The target is holo-[acyl-carrier-protein] synthase from an Armatimonadota bacterium: MICGIGTDILEIERMRSFLERGQRFVDRLFTRREQELASGKGDAAAFFAGRFAAKEAIAKALGPPLGWHEVEILADYSGRPVAVLHGRAARAGEGARVLVSISHSRSHAVAMAVVERC

The starting design is an 82-residue helical minibinder: QKFYSDEEYEEIAERIAEKFKELGASDEVIEKLADLLMKKFEREFSANLAVLEKALEAVKNSDDEELKKAFVKVLEDFLENQ

Predicted structure:
């Protein structure tokens, strides 16, 4: 049963500008594990824009406001994005499966999230 | 959250499917989306579909063809990972 849907769109150049402001801004938005995943990608700004959009989409699908580290976007064995929830996000998603997809254009990252509860 | 009747929910779901079709989603993708949206749904969450519809309308009205394709791709990836 679908209980929530969210989407978000972010310009990759806006993320690039944010990343150039310094490491403390990156650390505020992204966990170490997310940053480690980025090192295997060609364009870090595109990668982080996708993760940012995914966090926003999940927050919209779950409902309550969430902290940036409460929603971690990692990868499964095939490289597909997987949401890992902590704190308030974990409580909001309890008993539910959170599914997320990420895509890019040359200029934007797009994410969609679905909350599925049994 | 807003509660929608079954009829109101079906109307929103149909409009979402139409907008994805206008963005270039194939008939196969639209059929899978329709099947997903017709599964049991808590009506109290149907307001999320209205928010999605507004985002789709904004993208549809843009001149950014790559963004339109990115929206279709994210739906395709989601349906594939079911």
């Amino acid at each position: 049963m679908i209980c929530g849907i969210g989407t978000d769109i972010l310009e990759i150049e806006r993320m690039r500008s944010f990343l150039e402001r310094g490491q403390r801004f990156v650390d505020r938005l992204f966990t170490r594990r997310e940053q480690e995943l980025a090192s295997g990608k060609g364009d870090a700004a595109a990668f982080f824009a996708g993760r940012f959009a995914a966090k926003e989409a999940i927050a919209k699908a779950l409902g309550p406001p969430l902290g940036w580290h409460e929603v971690e976007i990692l990868a499964d064995y095939s490289g597909r994005p997987v949401a890992v929830l902590h704190g308030r996000a974990a409580r909001a998603g309890e008993g539910a499966r959170v599914l997320v997809s990420i895509s890019h254009s040359r200029s934007h990252a797009v994410a969609m999230a679905v909350v599925e509860r049994c | 959250q807003k509660f929608y009747s079954d009829e109101e929910y079906e109307e929103i779901a149909e409009r979402i499917a139409e907008k994805f079709k206008e963005l270039g989603a194939s008939d196969e993708v639209i059929e899978k989306l329709a099947d997903l949206l017709m599964k049991k749904f808590e009506r109290e969450f149907s307001a999320n579909l209205a928010v999605l519809e507004k985002a789709l309308e904004a993208v549809k009205n843009s001149d950014d063809e790559e963004l339109k394709k990115a929206f279709v791709k994210v739906l395709e990836d989601f349906l594939e990972n079911q």

The site is mostly β-strand, including target residues Met1 to Thr7, Leu99 to His104 and Val110 to Val114, with a loop at Ser105 to Ser107. The binder faces it with helices 2, 3 and 4 and the loop between helices 2 and 3. Every structure and binding change here is computed rather than measured. Each candidate makes substitutions in the incumbent, the best binder so far.

## Candidate 1: positions 40, 55 and 66

Lys40→Ser + Ala55→Val + Glu66→Asp versus the incumbent: predicted to be equivalent. Ser40, in the loop, gains a backbone hydrogen bond to target Ile2, and Val55 in helix 3 packs against target Thr7 and Ile9. Asp66 in helix 4 keeps the salt bridge to target Arg106 but loses the hydrogen bond to its backbone. Gains and losses may cancel, and the starting design stays.

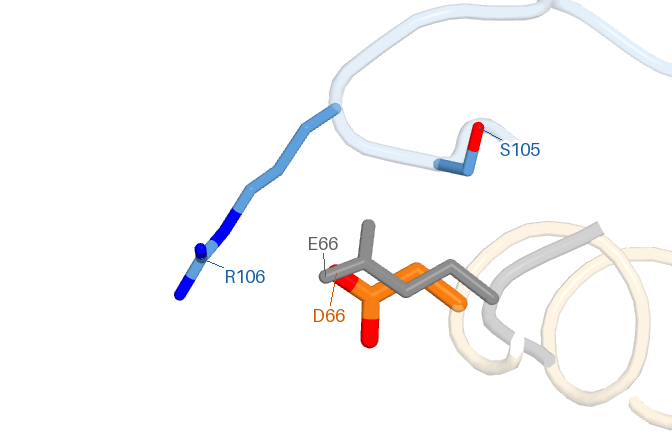
Glu66→Asp beside target Ser105 and Arg106, with the old side chain gray, the new one orange and target residues blue. Only one of the repeated predictions is pictured each time, with dashes for its possible hydrogen bonds; a bond that most other predictions lack is treated as absent in the text.

## Candidate 2: position 40

With Lys40→Gly, predicted binding holds steady. The lysine only grazes target Met1 and Ile2, and glycine grazes Ile2, so there seems little to lose in this setting. The incumbent is unchanged.

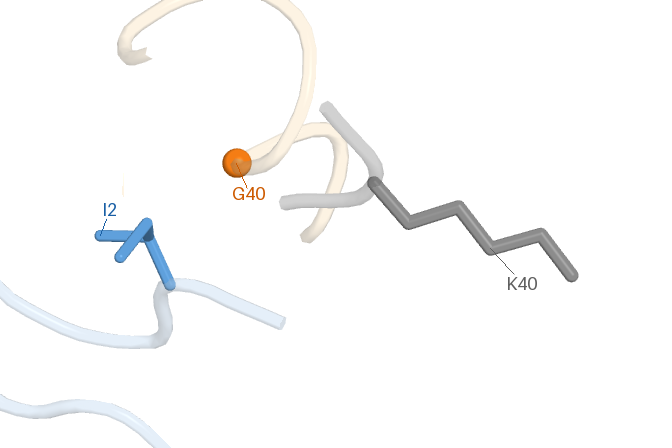
Lys40→Gly near target Ile2, with the old binder laid onto the new pose.

## Candidate 3: positions 36, 48 and 52

The Leu36→Met + Asn48→Gln + Leu52→Phe variant is predicted to bind far better. Met36 in helix 2 touches target Ile2 as leucine did, and Gln48 in helix 3 keeps the hydrogen bond to the backbone of target Ile5. Further along helix 3, Leu52 hardly reached the target, whereas Phe52 packs against its Ile5, Thr7 and Met112.

A larger hydrophobic side chain bridging two strands is a plausible explanation, though no substitution is isolated. All three are carried forward.

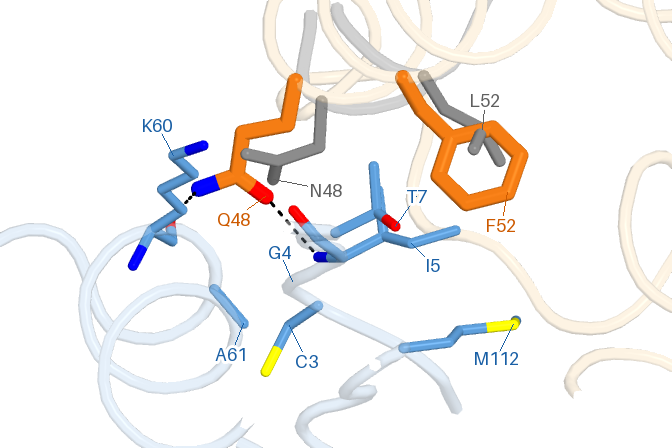
Asn48→Gln + Leu52→Phe with target Ile5, Thr7, Lys60, Ala61 and Met112.

## Candidate 4: position 41

In the computed comparison, Phe41→Arg strengthens binding greatly. This loop residue gives up contact with target Ile5 and keeps Ile2. Its neighbors gain: binder Lys39 packs on target Ile2 and forms a salt bridge with target Glu116, while binder Lys40 settles against target Met1. The benefit may therefore come from repositioning the loop. Arg41 joins the incumbent.

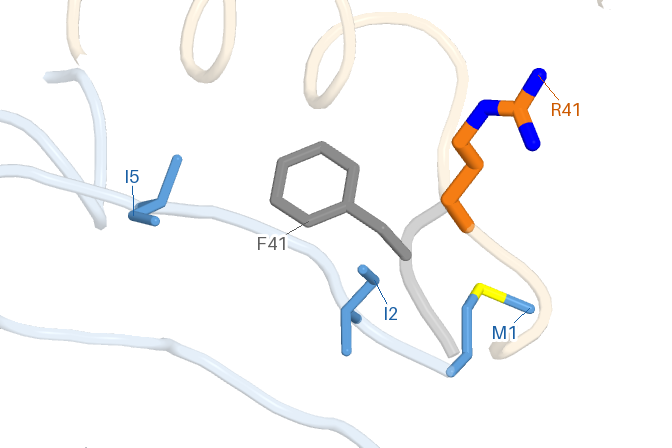
Phe41→Arg with target Met1, Ile2 and Ile5.

## Candidate 5: positions 45 and 78

Phe45→Trp + Phe78→Ser versus the incumbent: predicted to be far weaker. The variant cannot be placed reliably on the target. In the incumbent, Phe45 in helix 3 covers target Ile2 through Ile5, and Phe78 in helix 4 covers target Leu99, Ser101, Met112 and Val114. Tryptophan may crowd the first patch, or serine leave the second bare. Neither is kept.

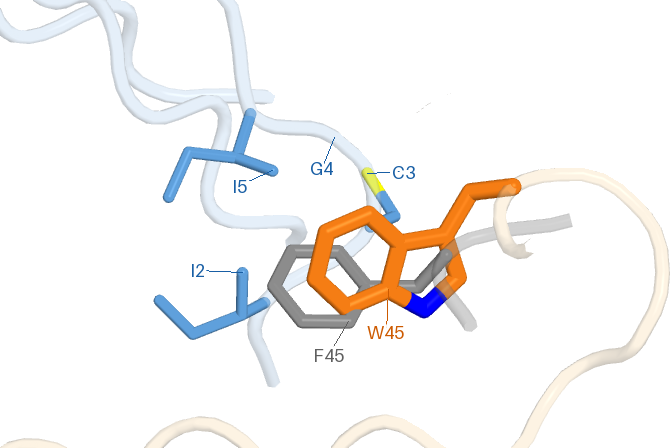
Phe45→Trp with target Ile2, Cys3, Gly4 and Ile5.

## Candidate 6: position 74

With Val74→Ala, predicted binding weakens sharply. Val74 in helix 4 nestles across two target strands, Ser101 to Ser103 and Val110 to Met112. Alanine keeps a backbone hydrogen bond to Ser101 but packs only on Met112. Removing two methyl groups probably leaves a gap in the heart of the interface, so valine stays.

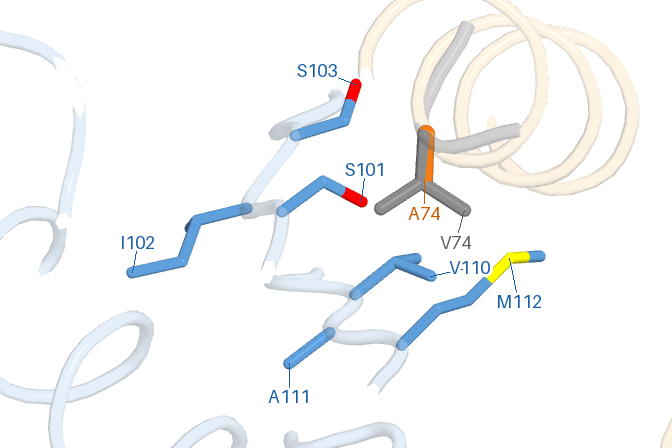
Val74→Ala with target Ser101 to Ser103 and Val110 to Met112.

## Candidate 7: position 9

The Tyr9→Leu variant is expected to bind far worse. Tyr9 in helix 1 only brushes target Ile2, and leucine makes no lasting contact, which explains little. However, binder Lys39 loses its salt bridge to target Glu116, and binder Lys40 its backbone hydrogen bond to target Ile2. Tyrosine may support the loop indirectly, and it is retained.

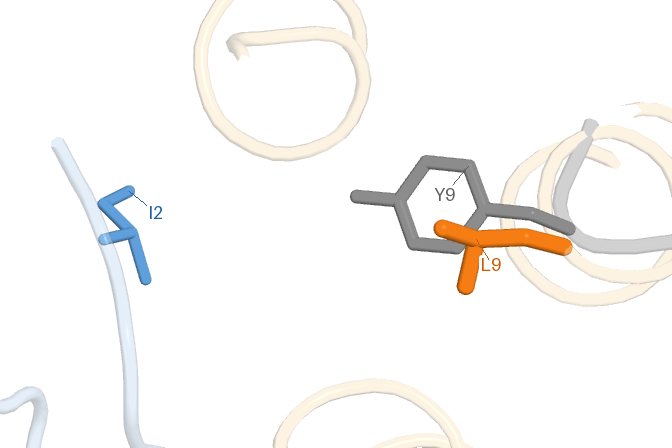
Tyr9→Leu near target Ile2.

## Candidate 8: positions 71 and 73

Phe71→Met + Lys73→Glu is predicted to weaken binding greatly. Both sit in helix 4. Met71 still touches target Ile9 and Val110 but loses the ring's contact with Thr7. Glu73 hydrogen-bonds to target Ser103, where lysine packed against it. Reduced packing or the reversed charge could be responsible, and the incumbent stands.

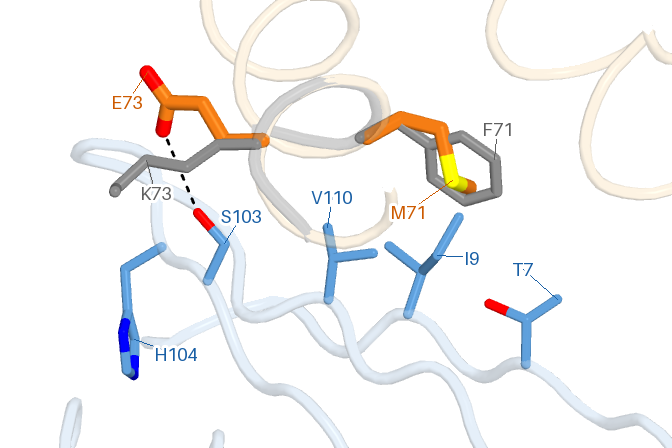
Phe71→Met + Lys73→Glu with target Thr7, Ile9, Ser103, His104 and Val110.

## Candidate 9: position 42

Glu42→Asp versus the incumbent: far weaker in the prediction. Glu42, in the loop, packs on target Met1 and Cys3, makes a backbone hydrogen bond with Ile2 and forms a salt bridge with Arg117. Aspartate has the same charge yet only skims the first three. A carboxylate held closer to the backbone may prevent the loop from lying against the strand. It is rejected.

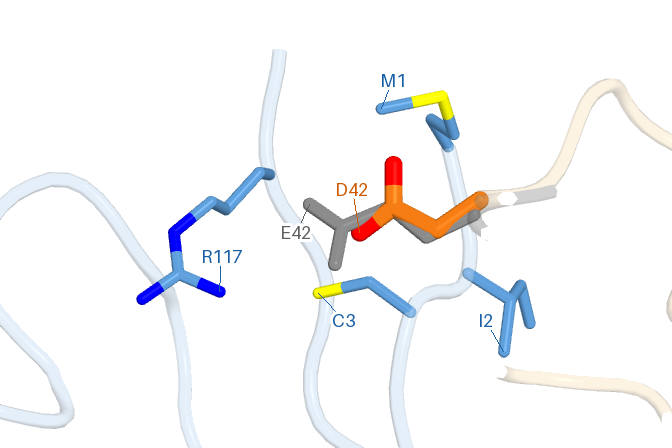
Glu42→Asp with target Met1, Ile2, Cys3 and Arg117.

## Candidate 10: positions 67 and 73

With Leu67→Gln + Lys73→Gln, predicted binding falls steeply. No dependable pose emerges, so the new contacts are unknown. In the incumbent, these helix 4 residues pack on target His108 and Ser103, respectively. Replacing leucine with a polar amide may cost hydrophobic contact, but the lysine change could also matter. Neither is adopted.

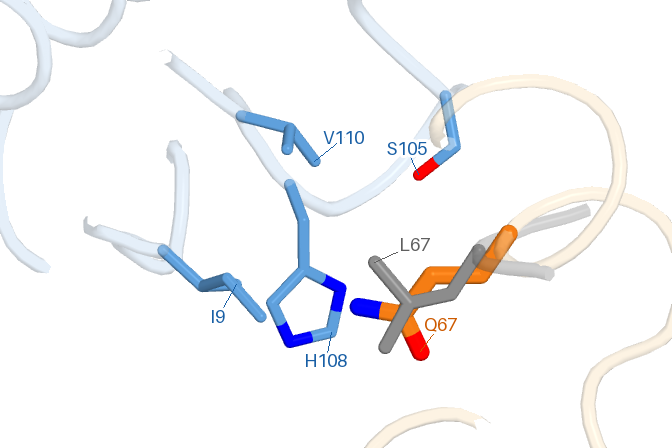
Leu67→Gln near target Ile9, Ser105, His108 and Val110, with the variant laid onto the earlier design's pose.

## Candidate 11: positions 41, 48 and 52

The Arg41→Phe + Gln48→Asn + Phe52→Leu variant is predicted to bind far worse. It restores three starting residues, and Phe41 now has no stable target contact. In the incumbent, Gln48 hydrogen-bonds to the backbone of target Ile5, Lys60 and Ala61, whereas the shorter asparagine merely packs on Ile5. Leu52 keeps target Thr7 but loses Ile5 and Met112. Reach seems to matter along helix 3, though losing Arg41 could explain much of the drop. The incumbent holds.

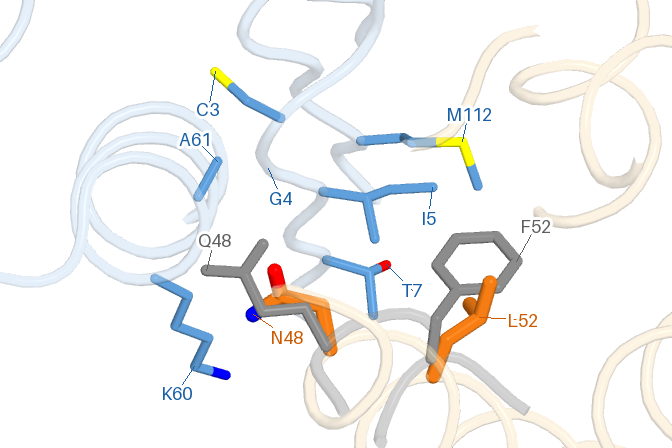
Gln48→Asn + Phe52→Leu with target Ile5, Thr7, Lys60, Ala61 and Met112.

## Candidate 12: positions 42 and 78

In the modelled complex, Glu42→Ser + Phe78→Leu strengthens binding. Ser42 gives up the salt bridge to target Arg117 but keeps the backbone hydrogen bond with Ile2 and adds a hydrogen bond to the backbone of Cys3. Read alongside Asp42, this suggests that fitting the strand matters more here than charge.

Leu78 keeps phenylalanine's contacts and adds target Val100 and Ala113, perhaps because a branched side chain sits more deeply than a ring. Their contributions cannot be separated, and both are carried forward.

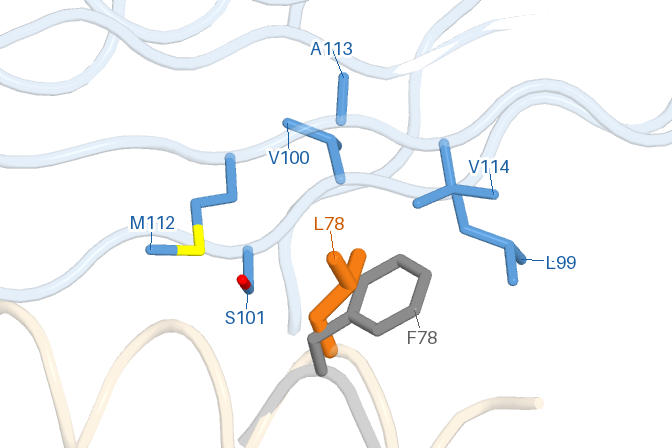
Phe78→Leu with target Leu99 to Ser101 and Met112 to Val114.

## Candidate 13: positions 42, 45 and 48

Ser42→Lys + Phe45→Gln + Gln48→Phe versus the incumbent: predicted to be much weaker. Lys42 and Gln45 both lose their hold on the target. Phe48 takes over the patch from target Ile2 to Ile5 that Phe45 covered, but its ring cannot make glutamine's hydrogen bonds. Moving the aromatic one turn along the helix apparently fails to make up for these losses. The candidate is dropped.

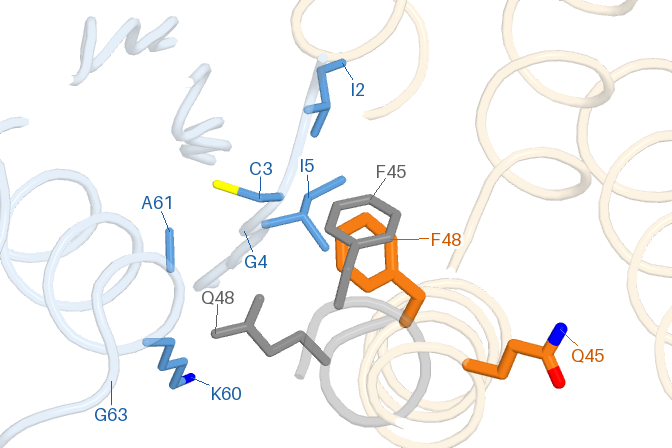
Phe45→Gln + Gln48→Phe with target Ile2 to Ile5, Lys60 and Ala61.

## Candidate 14: position 40

With Lys40→Ala, predicted binding weakens. Lys40 now packs on target Met1 and makes a backbone hydrogen bond with Ile2, while alanine scarcely touches either. Binder Lys39 also loses its salt bridge, and Ser42 its hydrogen bonds. Glycine and serine were tolerated in the starting design, so lysine probably matters only once the loop is engaged this way. It stays.

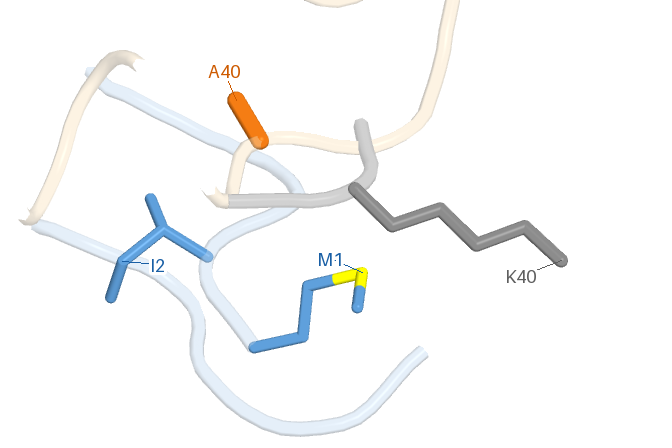
Lys40→Ala near target Met1 and Ile2, with the old binder laid onto the new pose.

## Candidate 15: positions 40 and 81

The Lys40→Phe + Asn81→Gln variant is expected to bind much worse. Phe40 packs on target Ile2, Cys3, Gly4 and Val114. Gln81, in helix 4, reaches target Arg80, Leu99 and the backbone of Val100, where asparagine made only glancing contact. Yet binder Lys40's and Ser42's backbone bonds to target Ile2 disappear, as does Lys39's salt bridge. The added packing may come at the cost of the loop's arrangement. Neither substitution is kept.

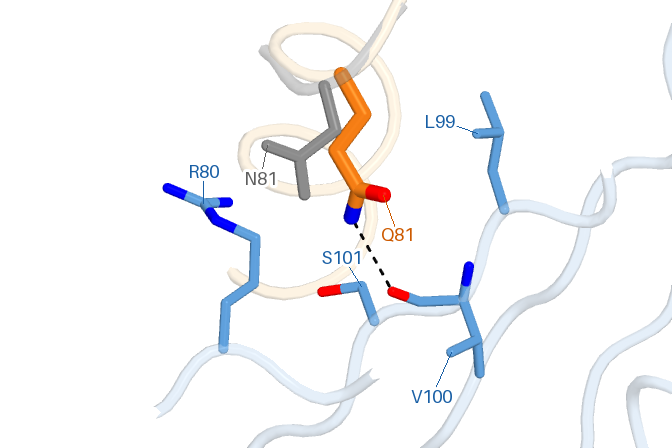
Asn81→Gln with target Arg80, Leu99, Val100 and Ser101.

## Candidate 16: positions 39 and 73

Lys39→Glu + Lys73→Arg is predicted to weaken binding substantially. Glu39 loses the salt bridge to target Glu116, which it would be expected to repel, and binder residues 40 and 42 lose their backbone bonds to target Ile2. Arg73 gains hydrogen bonds to target Ser103 and the backbone of His104. The charge reversal is the likelier cause, though it is not isolated. Both lysines stay.

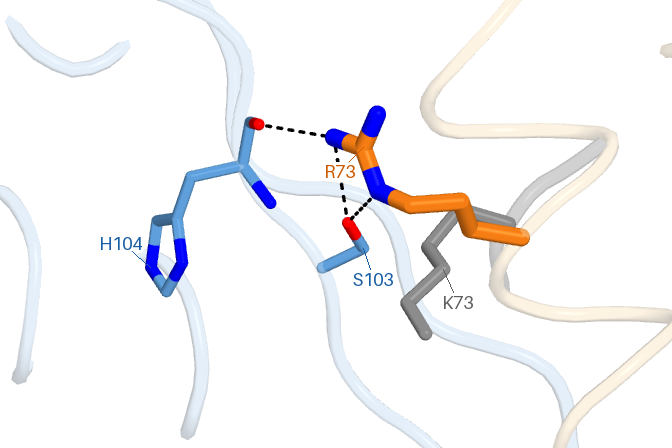
Lys73→Arg with target Ser103 and His104.

## Candidate 17: positions 67 and 70

Leu67→Asn + Ala70→Ser versus the incumbent: predicted to be far weaker. The variant has no trustworthy pose. In the incumbent's helix 4, Leu67 packs on target His108, and Ala70 lightly touches target Ser103 to Ser105 and Val110. Both candidates with an amide at 67 lose a reliable pose, suggesting a need for a hydrophobic residue, although each includes a second substitution. The incumbent remains.

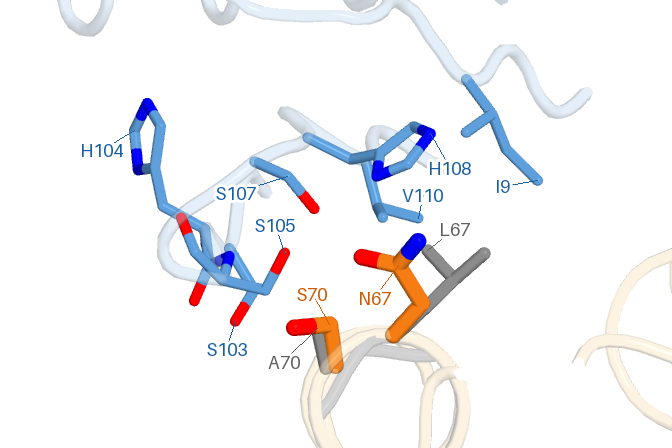
Leu67→Asn + Ala70→Ser near target Ser103 to Ser105, His108 and Val110, with the variant laid onto the earlier design's pose.

## What the target wants from a binder

The best design is candidate 12, carrying Leu36→Met + Phe41→Arg + Glu42→Ser + Asn48→Gln + Leu52→Phe + Phe78→Leu. It has a confidently modelled interface and is predicted to bind far better than the start.

Its sequence is: QKFYSDEEYEEIAERIAEKFKELGASDEVIEKLADMLMKKRSREFSAQLAVFEKALEAVKNSDDEELKKAFVKVLEDLLENQ

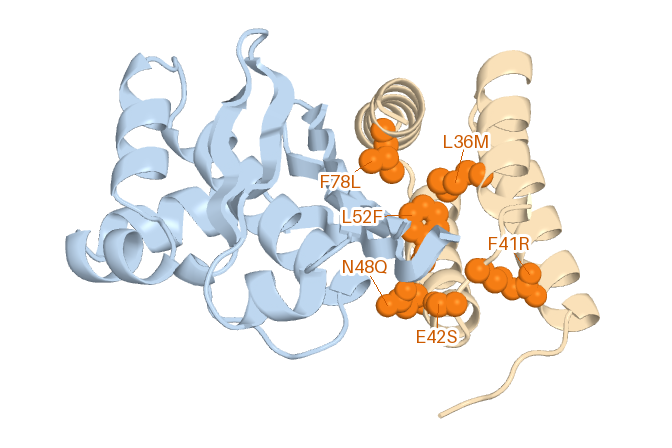
The final complex, with the target pale blue, the binder pale orange and side chains that differ from the start as orange spheres.

The predictions favor well-fitted hydrophobic side chains across the target's strands. Binder Phe45 covers target Ile2 to Ile5, while binder Phe52, Phe71, Val74 and Leu78 surround target Met112, and binder Leu67 rests on target His108. Of these, only Val74 is tested alone.

They also favor polar residues that meet the target's backbone and charges. Binder Gln48 bonds to the backbone of target Ile5, Lys60 and Ala61, and an acid at binder position 66 pairs with target Arg106. In the binder's loop, Lys39 pairs with target Glu116, and Lys40 and Ser42 bond along the first strand, apparently helped by Arg41 and Tyr9.

The predictions argue against alanine at 74 or 40, aspartate at 42 and leucine at 9. With less certainty, they disfavor polar residues at 45, 67 or 78 and an acid at 39. Above all, they discourage new contacts that come at the expense of the loop's hold on the target's first strand.